Researcher: The target is an archaeal DUF2283 domain-containing protein, or possibly one domain of it, and the starting design is a minibinder of 89 residues.

Target sequence: MAEEKTPMGAVKTRIPLYSAGFDEKGHILLCEEGICLKTDEESVKVPYSYVKEVQKVKDLPLAKVLVAIELYDQVGAKVNVEVGMADMHYNELKRACGK

Starting binder: NLPLTEMSPEELMDRLARRLAERFEVLKVVDGSGEGSGVNLDAIDVRIDGLDVAFVYDFNPEEFLFMTPDSVERLSADDVIAIIERLEQ

The predicted pose of the binder on its target:
């Protein structure tokens, strides 16, 4: 019914992100035009083409994986984050970004 | 051979993993130590009474964790020892 809208368009999927202590520390919104990544340290809203790498680093307990993400922000600076997410969401993120 | 109270965290996790494997379905063994990332832990995922759970030793900070899909609980070494003792009865 109601759609959540962002500068990158309507939100399709919300991916919870987990810290090393396994607390939820933020999220990625997969949107029509790009991603919105929000953690305590980063807030980035960019088109999918700005995401350069999405790679699994290692397995985590209970069907989660540690993922390294490299992207450019709106001013062209590199942003690197390393976050936990469910394995199914990692696969979804890769597909959305064309990786 | 060693009393449980004299075991290192790694020895306690090894003992715990063996006892869990004798009694429950092991879903996954996670070996995340020494990999060159910021995350450094060991874990065993098991199914207990239809619920998937994990027993974790995090190396930084050094602590034991018990995880369910909805929660993370800190365990003391004494908690881990009590679990091992219960499994060995």
């Amino acid at each position: 019914m109601a759609e959540e809208k962002t500068p990158m368009g309507a939100v399709k999927t919300r991916i919870p992100l987990y810290s090393a202590g396994f607390d939820e520390k933020g999220h990625i919104l997969l949107c029509e035009e790009g991603i919105c990544l929000k953690t305590d340290e980063e807030s980035v809203k960019v088109p999918y083409s700005y995401v350069k790498e999405v790679q699994k680093v290692k397995d985590l307990p209970l069907a989660k994986v540690l993922v390294a993400i490299e992207l450019y922000d709106q001013v062209g600076a590199k942003v690197n984050v390393e976050v936990g997410m469910a394995d199914m969401h990692y696969n979804e993120l890769k597909r959305a970004c064309g990786k | 051979n060693l009393p449980l109270t004299e075991m290192s965290p790694e020895e306690l996790m090894d003992r715990l993993a063996r006892r869990l494997a004798e009694r429950f379905e092991v879903l996954k063994v996670v070996d995340g130590s020494g990999e060159g990332s910021g995350v450094n832990l060991d874990a065993i995922d098991v199914r207990i009474d239809g619920l998937d759970v994990a027993f974790v030793y995090d190396f930084n900070p050094e602590e034991f964790l018990f995880m369910t899909p909805d929660s993370v609980e800190r365990l003391s070494a004494d908690d881990v020892i009590a679990i091992i003792e219960r499994l060995e009865q």

What is the site like?

Modeller: It spans target strands and loops, mainly Y18 to D23 and V57 to L66, and mixes hydrophobic side chains with charged ones such as K58 and D59. All structures and binding outcomes here are computed predictions, not measurements.

Researcher: Take V30Y+A54I in the binder. V30 rests against the target's L60, and A54 against its L62.

Modeller: The pair is predicted to weaken binding greatly relative to the start, which remains the running best. No reliable bound arrangement emerges. Both side chains grow, so crowding is plausible, but either could be responsible.

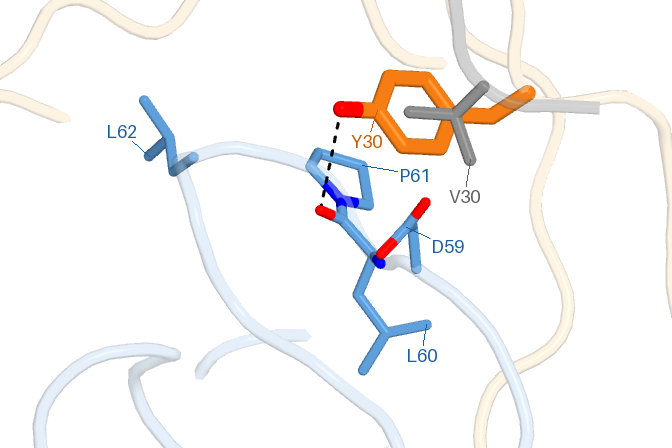
V30Y is shown near target L60 and P61, with the old side chain gray, the new one orange and target residues blue. In every panel, a dashed line is a polar contact in that particular model; the description keeps to bonds found in a majority of the models.

Researcher: What about K28R+L41M+T68I? K28 forms a salt bridge with target D59, L41 lies against target F22 and P61, and T68 grazes target L62.

Modeller: Predicted affinity is essentially unchanged, so none is kept. R28 trades its salt bridge to target D87 and hydrogen-bonds to the backbone of target L60 and K64, while M41 retains leucine's partners. The binder's S37 loses its hydrogen bond to target K58, so gains and losses may cancel.

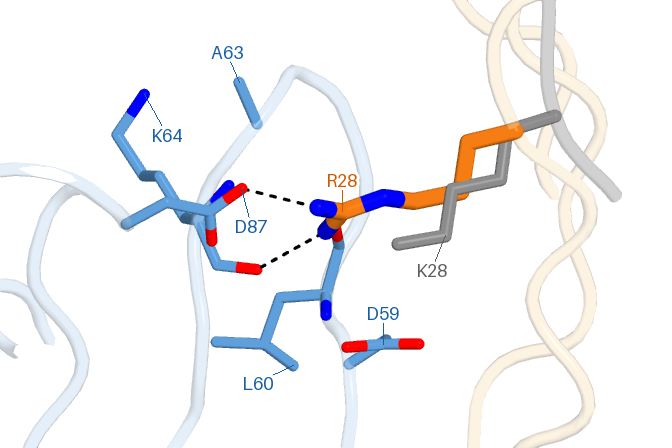
K28R is shown with target D59, L60, K64 and D87.

Researcher: And G32E+D45Y+A54D? G32's backbone hydrogen-bonds to target K58. D45 contacts target P61 and L62 and hydrogen-bonds to the L62 backbone, and A54 also meets that leucine.

Modeller: That is a large predicted loss, with no dependable complex, and it is dropped. Tyrosine cannot reproduce aspartate's short carboxylate, and D54 puts charge beside a hydrophobic side chain. Either could matter, as could losing glycine's flexibility.

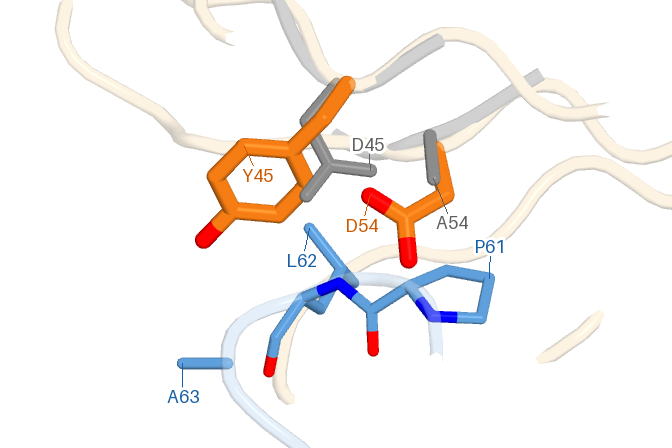
D45Y and A54D are overlaid on the earlier pose, near target P61, L62 and A63.

Researcher: How does D45T+V72S fare? It replaces that same aspartate, and a valine that just brushes target F22.

Modeller: It is expected to hurt badly, leaving the binder's placement uncertain, so the start stands. Threonine can hydrogen-bond, but it may lack the geometry to reach the target's L62 backbone. V72S could also contribute.

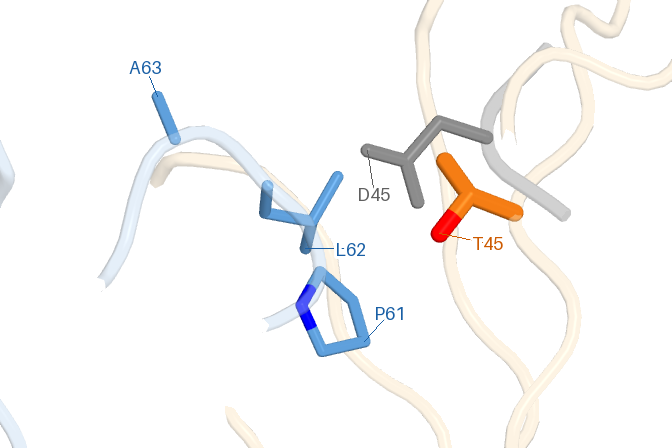
D45T is shown beside target P61, L62 and A63.

Researcher: Consider D45Y+M67K. Besides the aspartate, it replaces a methionine touching target F22, P61 and L62.

Modeller: Predicted affinity decreases sharply, and the design is set aside with no trustworthy pose. Lysine brings a charge to a hydrophobic patch, probably a poor match, though its effect cannot be separated from the tyrosine's.

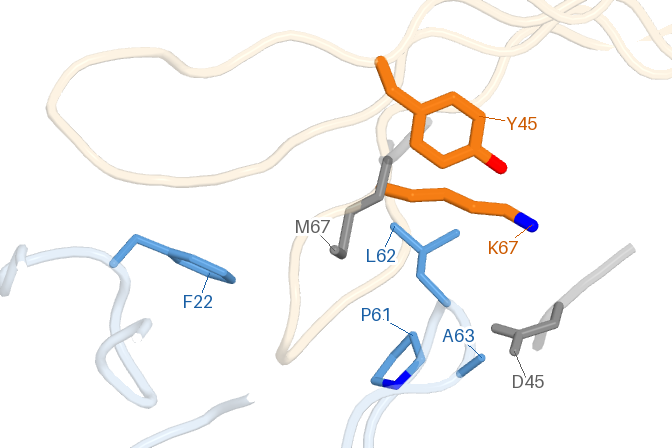
M67K and D45Y are shown with target F22, P61 and L62.

Researcher: What does D45I do alone, at the position that bonds to the target's L62 backbone?

Modeller: It is computed to be highly unfavorable and is not kept. The binder no longer docks convincingly, and this time a single change is responsible. Isoleucine might seem to suit a leucine neighbor, but it cannot accept a hydrogen bond. Together with the tyrosine and threonine designs, this suggests that aspartate's particular polar contact anchors the binder.

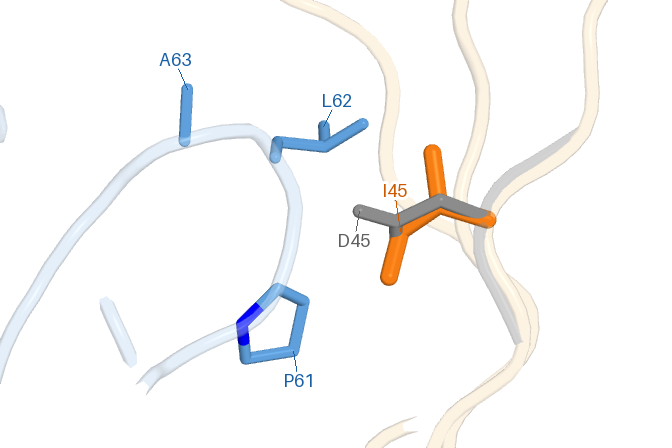
D45I is overlaid on the earlier pose beside target P61, L62 and A63.

Researcher: Then L41D+D52P? L41 sits against target F22 and P61, while D52 has only a glancing contact with target L62.

Modeller: The prediction is a steep loss of binding, without a credible pose, so neither is retained. Aspartate would face two nonpolar rings, and proline removes a backbone hydrogen-bond donor from a binder strand. Both are plausible causes.

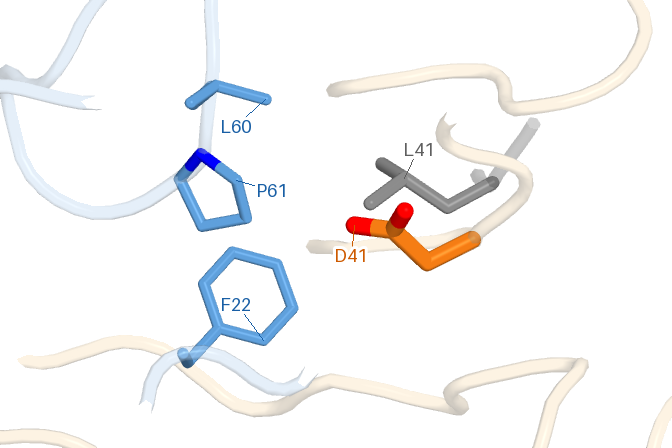
L41D is shown with target F22, L60 and P61.

Researcher: What happens with L65S? That leucine leans on target F22.

Modeller: Predicted binding stays about level, and the start remains the running best. S65 makes no lasting target contact, and the binder's M67 loses touch with target L62. The leucine's contact appears dispensable in this design.

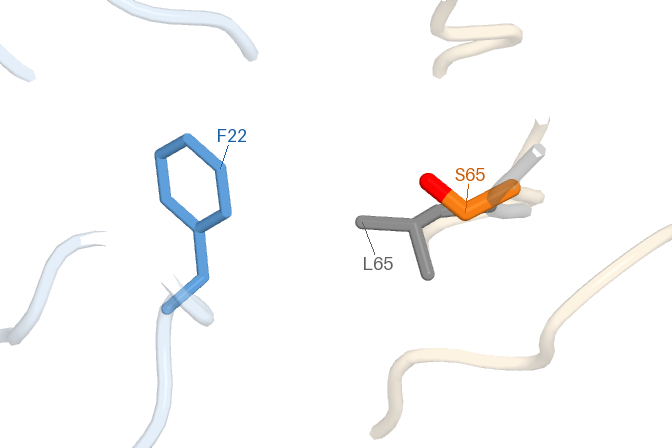
L65S is shown with target F22.

Researcher: And A54K+L65Q, replacing the binder residues that meet target L62 and F22, respectively?

Modeller: This design is predicted to weaken binding severely and is discarded, with no well-defined complex. Since position 65 tolerates serine, suspicion falls on the long, charged lysine at 54, although glutamine is not tested alone.

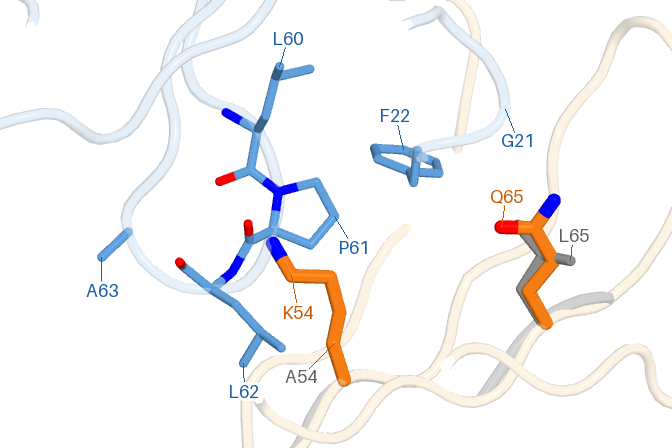
L65Q and A54K are overlaid on the earlier pose near target F22, P61 and L62.

Researcher: How about A43W+V53S+M67L? A43 touches target P61, V53 skims target L62, and M67 contacts both of those and target F22.

Modeller: Predicted affinity increases, making this the running best with all three changes. W43 spreads across target D59, L60 and P61, L67 keeps methionine's partners, and S53 stays marginal. The binder's V72 now meets target F22, though G32 loses its bond to target K58. Tryptophan's broad surface is a likely contributor, but the changes arrive together.

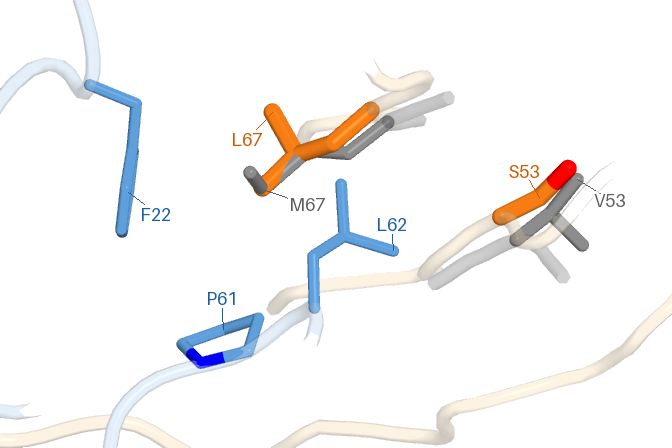
M67L and V53S are shown with target F22, P61 and L62.

Researcher: On that background, what of N40D+D45E? N40 lightly touches target K58, and D45 still bonds to the target's L62 backbone.

Modeller: A major loss is predicted, and with no reliable pose, neither change survives. Glutamate preserves the charge but adds a carbon, so the hydrogen bond may depend on exact reach. N40D remains a possible cause too.

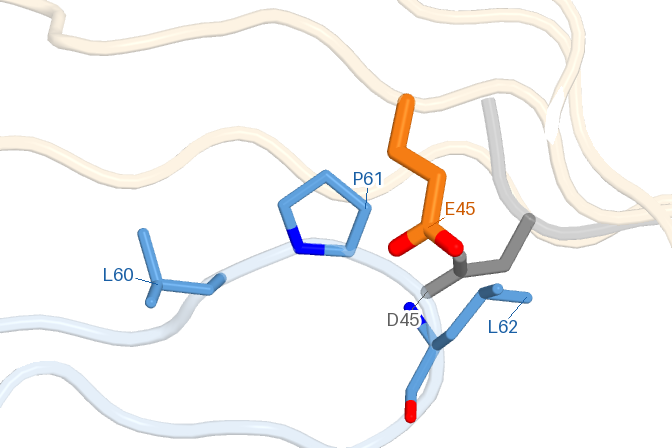
D45E is overlaid on the earlier pose near target L60, P61 and L62.

Researcher: What about V39I+D58E? V39 contacts target L66, and its backbone bonds to target K58. The binder's D58 has no consistent target partner.

Modeller: They are expected to help, and both enter the running best. I39 keeps valine's contacts and adds target S19. The binder's E58 lies against target A20 and hydrogen-bonds to the backbone of target G21, which the binder's L65 now touches too. Each new side chain is one carbon larger, apparently enough to engage this target loop, though their shares are unknown.

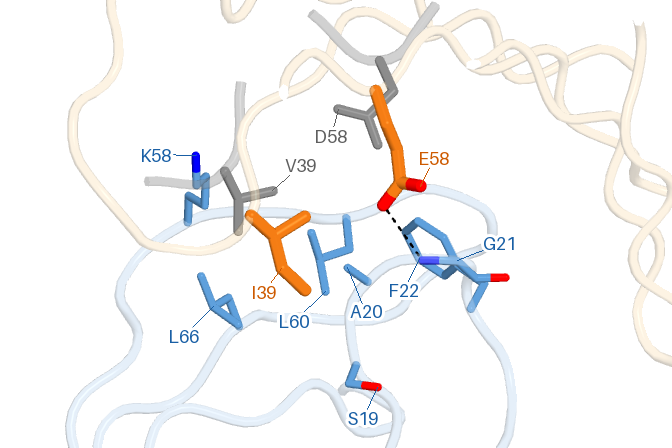
V39I and D58E are shown with target S19, A20, G21, K58 and L66.

Researcher: And D52L+A54E? D52 grazes target L62, while A54 sits directly against it.

Modeller: Predicted affinity falls drastically, the pose is unresolved, and the running best holds. Isoleucine, aspartate, lysine and glutamate at binder position 54 all appear in designs with large predicted losses. Limited room would explain that, but each comes with other changes.

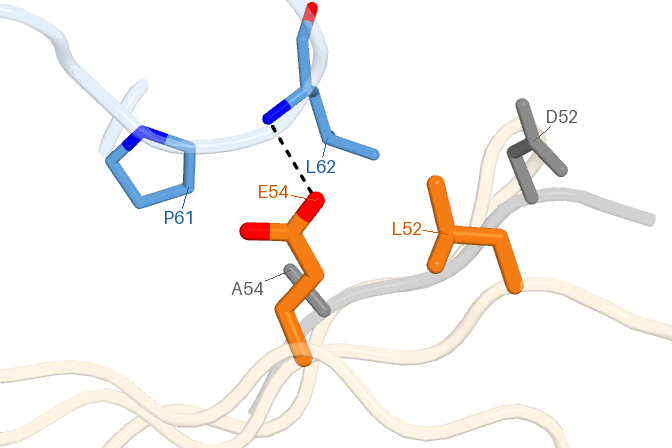
A54E and D52L are shown with target P61 and L62.

Researcher: Take L41V alone, at the leucine contacting target F22 and P61.

Modeller: It is computed to be unfavorable, so leucine stays. V41 loses steady contact and the binder shifts. Its D45 settles against target P61 and L62, but I39 loses its bond to target K58, and E58 leaves target A20 and G21. Given that methionine is tolerated earlier, this position seems to need reach as well as hydrophobicity.

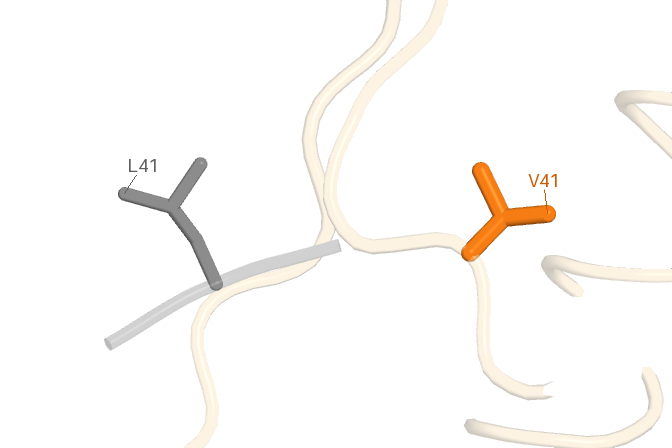
L41V is shown with the old binder overlaid on the new pose and no target residue close enough to draw.

Researcher: What does L67M do? In the running best, L67 touches target F22 and P61.

Modeller: Restoring methionine is predicted to strengthen binding, and it is carried forward. M67 keeps both partners and adds target L62, probably because its longer, flexible chain can span the patch. This also suggests that M67L is not the source of the earlier three-change design's predicted gain.

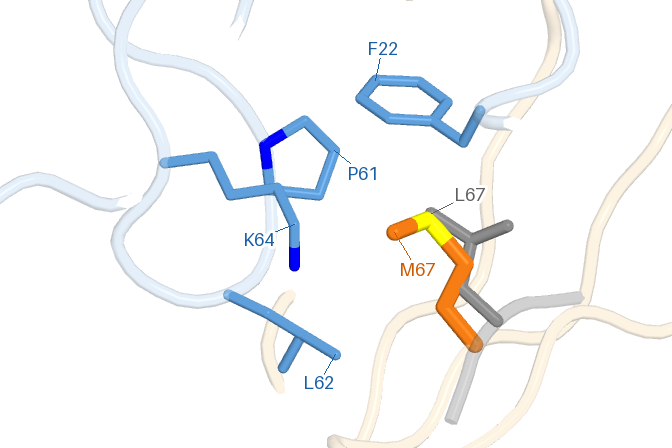
L67M is shown with target F22, P61, L62 and K64.

Researcher: How does G36P+S37G fare? In this binder loop, G36 has no regular target contact, and S37 only brushes target E82.

Modeller: It brings a predicted gain and becomes the running best. P36 makes a backbone hydrogen bond to target K58, G37 lies lightly along target V57, K58, L66 and E82, and the binder's I39 reaches target F22. Proline restricts the backbone while glycine permits unusual turns, so together they may shape the loop to fit.

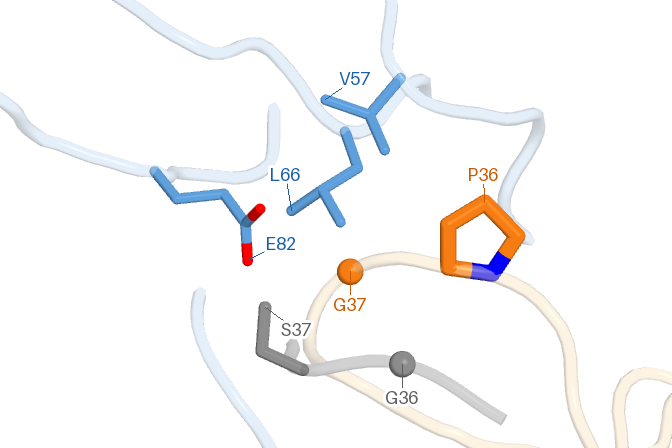
S37G and G36P are shown with target V57, L66 and E82.

Researcher: What about F59L? This binder loop residue makes no sustained contact with the target.

Modeller: It is expected to hurt substantially, so phenylalanine stays. Leucine makes no steady contact either, yet the binder's I39 loses target F22, and its N40 loses a hydrogen bond to target K58. The ring may support those residues from within the binder, though the contacts alone do not establish that.

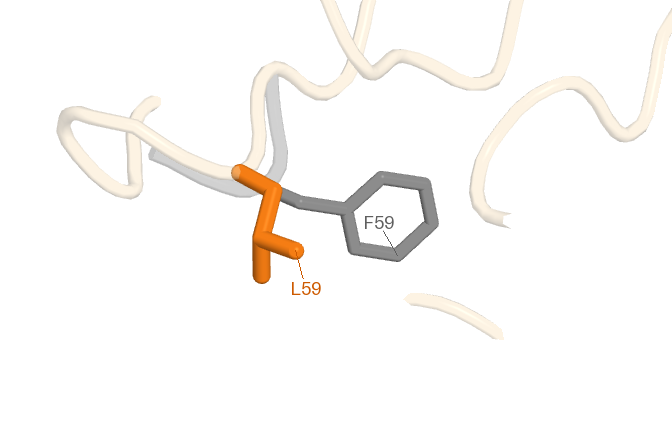
F59L is shown with no target residue close enough to draw.

Researcher: And P61E+M67L? The binder's own P61 just grazes target A20, and M67 contacts target F22, P61 and L62.

Modeller: Predicted affinity decreases markedly, and both are rejected. L67 keeps all three partners, while E61 has no stable one. The binder's I39 exchanges target S19 and F22 for A20, and E58 loses its bond to target G21. Removing proline may loosen the binder's loop, but leucine at 67 is already predicted to be less favorable than methionine.

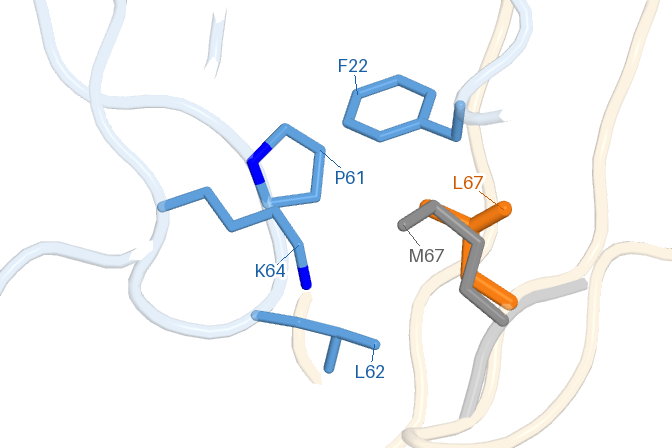
M67L is shown with target F22, P61, L62 and K64.

Researcher: Which design is best overall?

Modeller: The one carrying G36P+S37G+V39I+A43W+V53S+D58E, with M67 restored. Its modelled interface is confident, and its predicted binding is far stronger than the start's.

Final binder: NLPLTEMSPEELMDRLARRLAERFEVLKVVDGSGEPGGINLDWIDVRIDGLDSAFVYEFNPEEFLFMTPDSVERLSADDVIAIIERLEQ

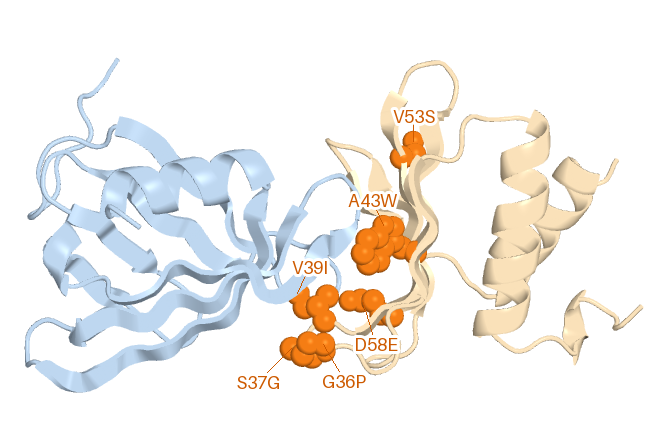
The final complex shows the target in pale blue, the binder in pale orange and side chains differing from the start as orange spheres.

Researcher: So what does this target want from a binder?

Modeller: The predictions favor hydrophobic coverage of target F22, L60, P61 and L62. On the binder, that means isoleucine at 39, leucine or methionine at 41, probably a broad aromatic at 43 and methionine at 67, supported by V56 and V72.

They also favor well-placed polar contacts: binder D45 to the target's L62 backbone, E58 to its G21 backbone, and N40 and the backbone of loop 36 to 39 to its K58. Binder K28 and R74 form salt bridges with target D59 and D23, though their importance is not established.

The predictions argue against replacing the binder's D45, shortening its L41 or trimming its F59, even though that ring has no steady target contact. More tentatively, they favor keeping binder position 54 small, retaining its proline at 61 and avoiding charges at 41 and 67.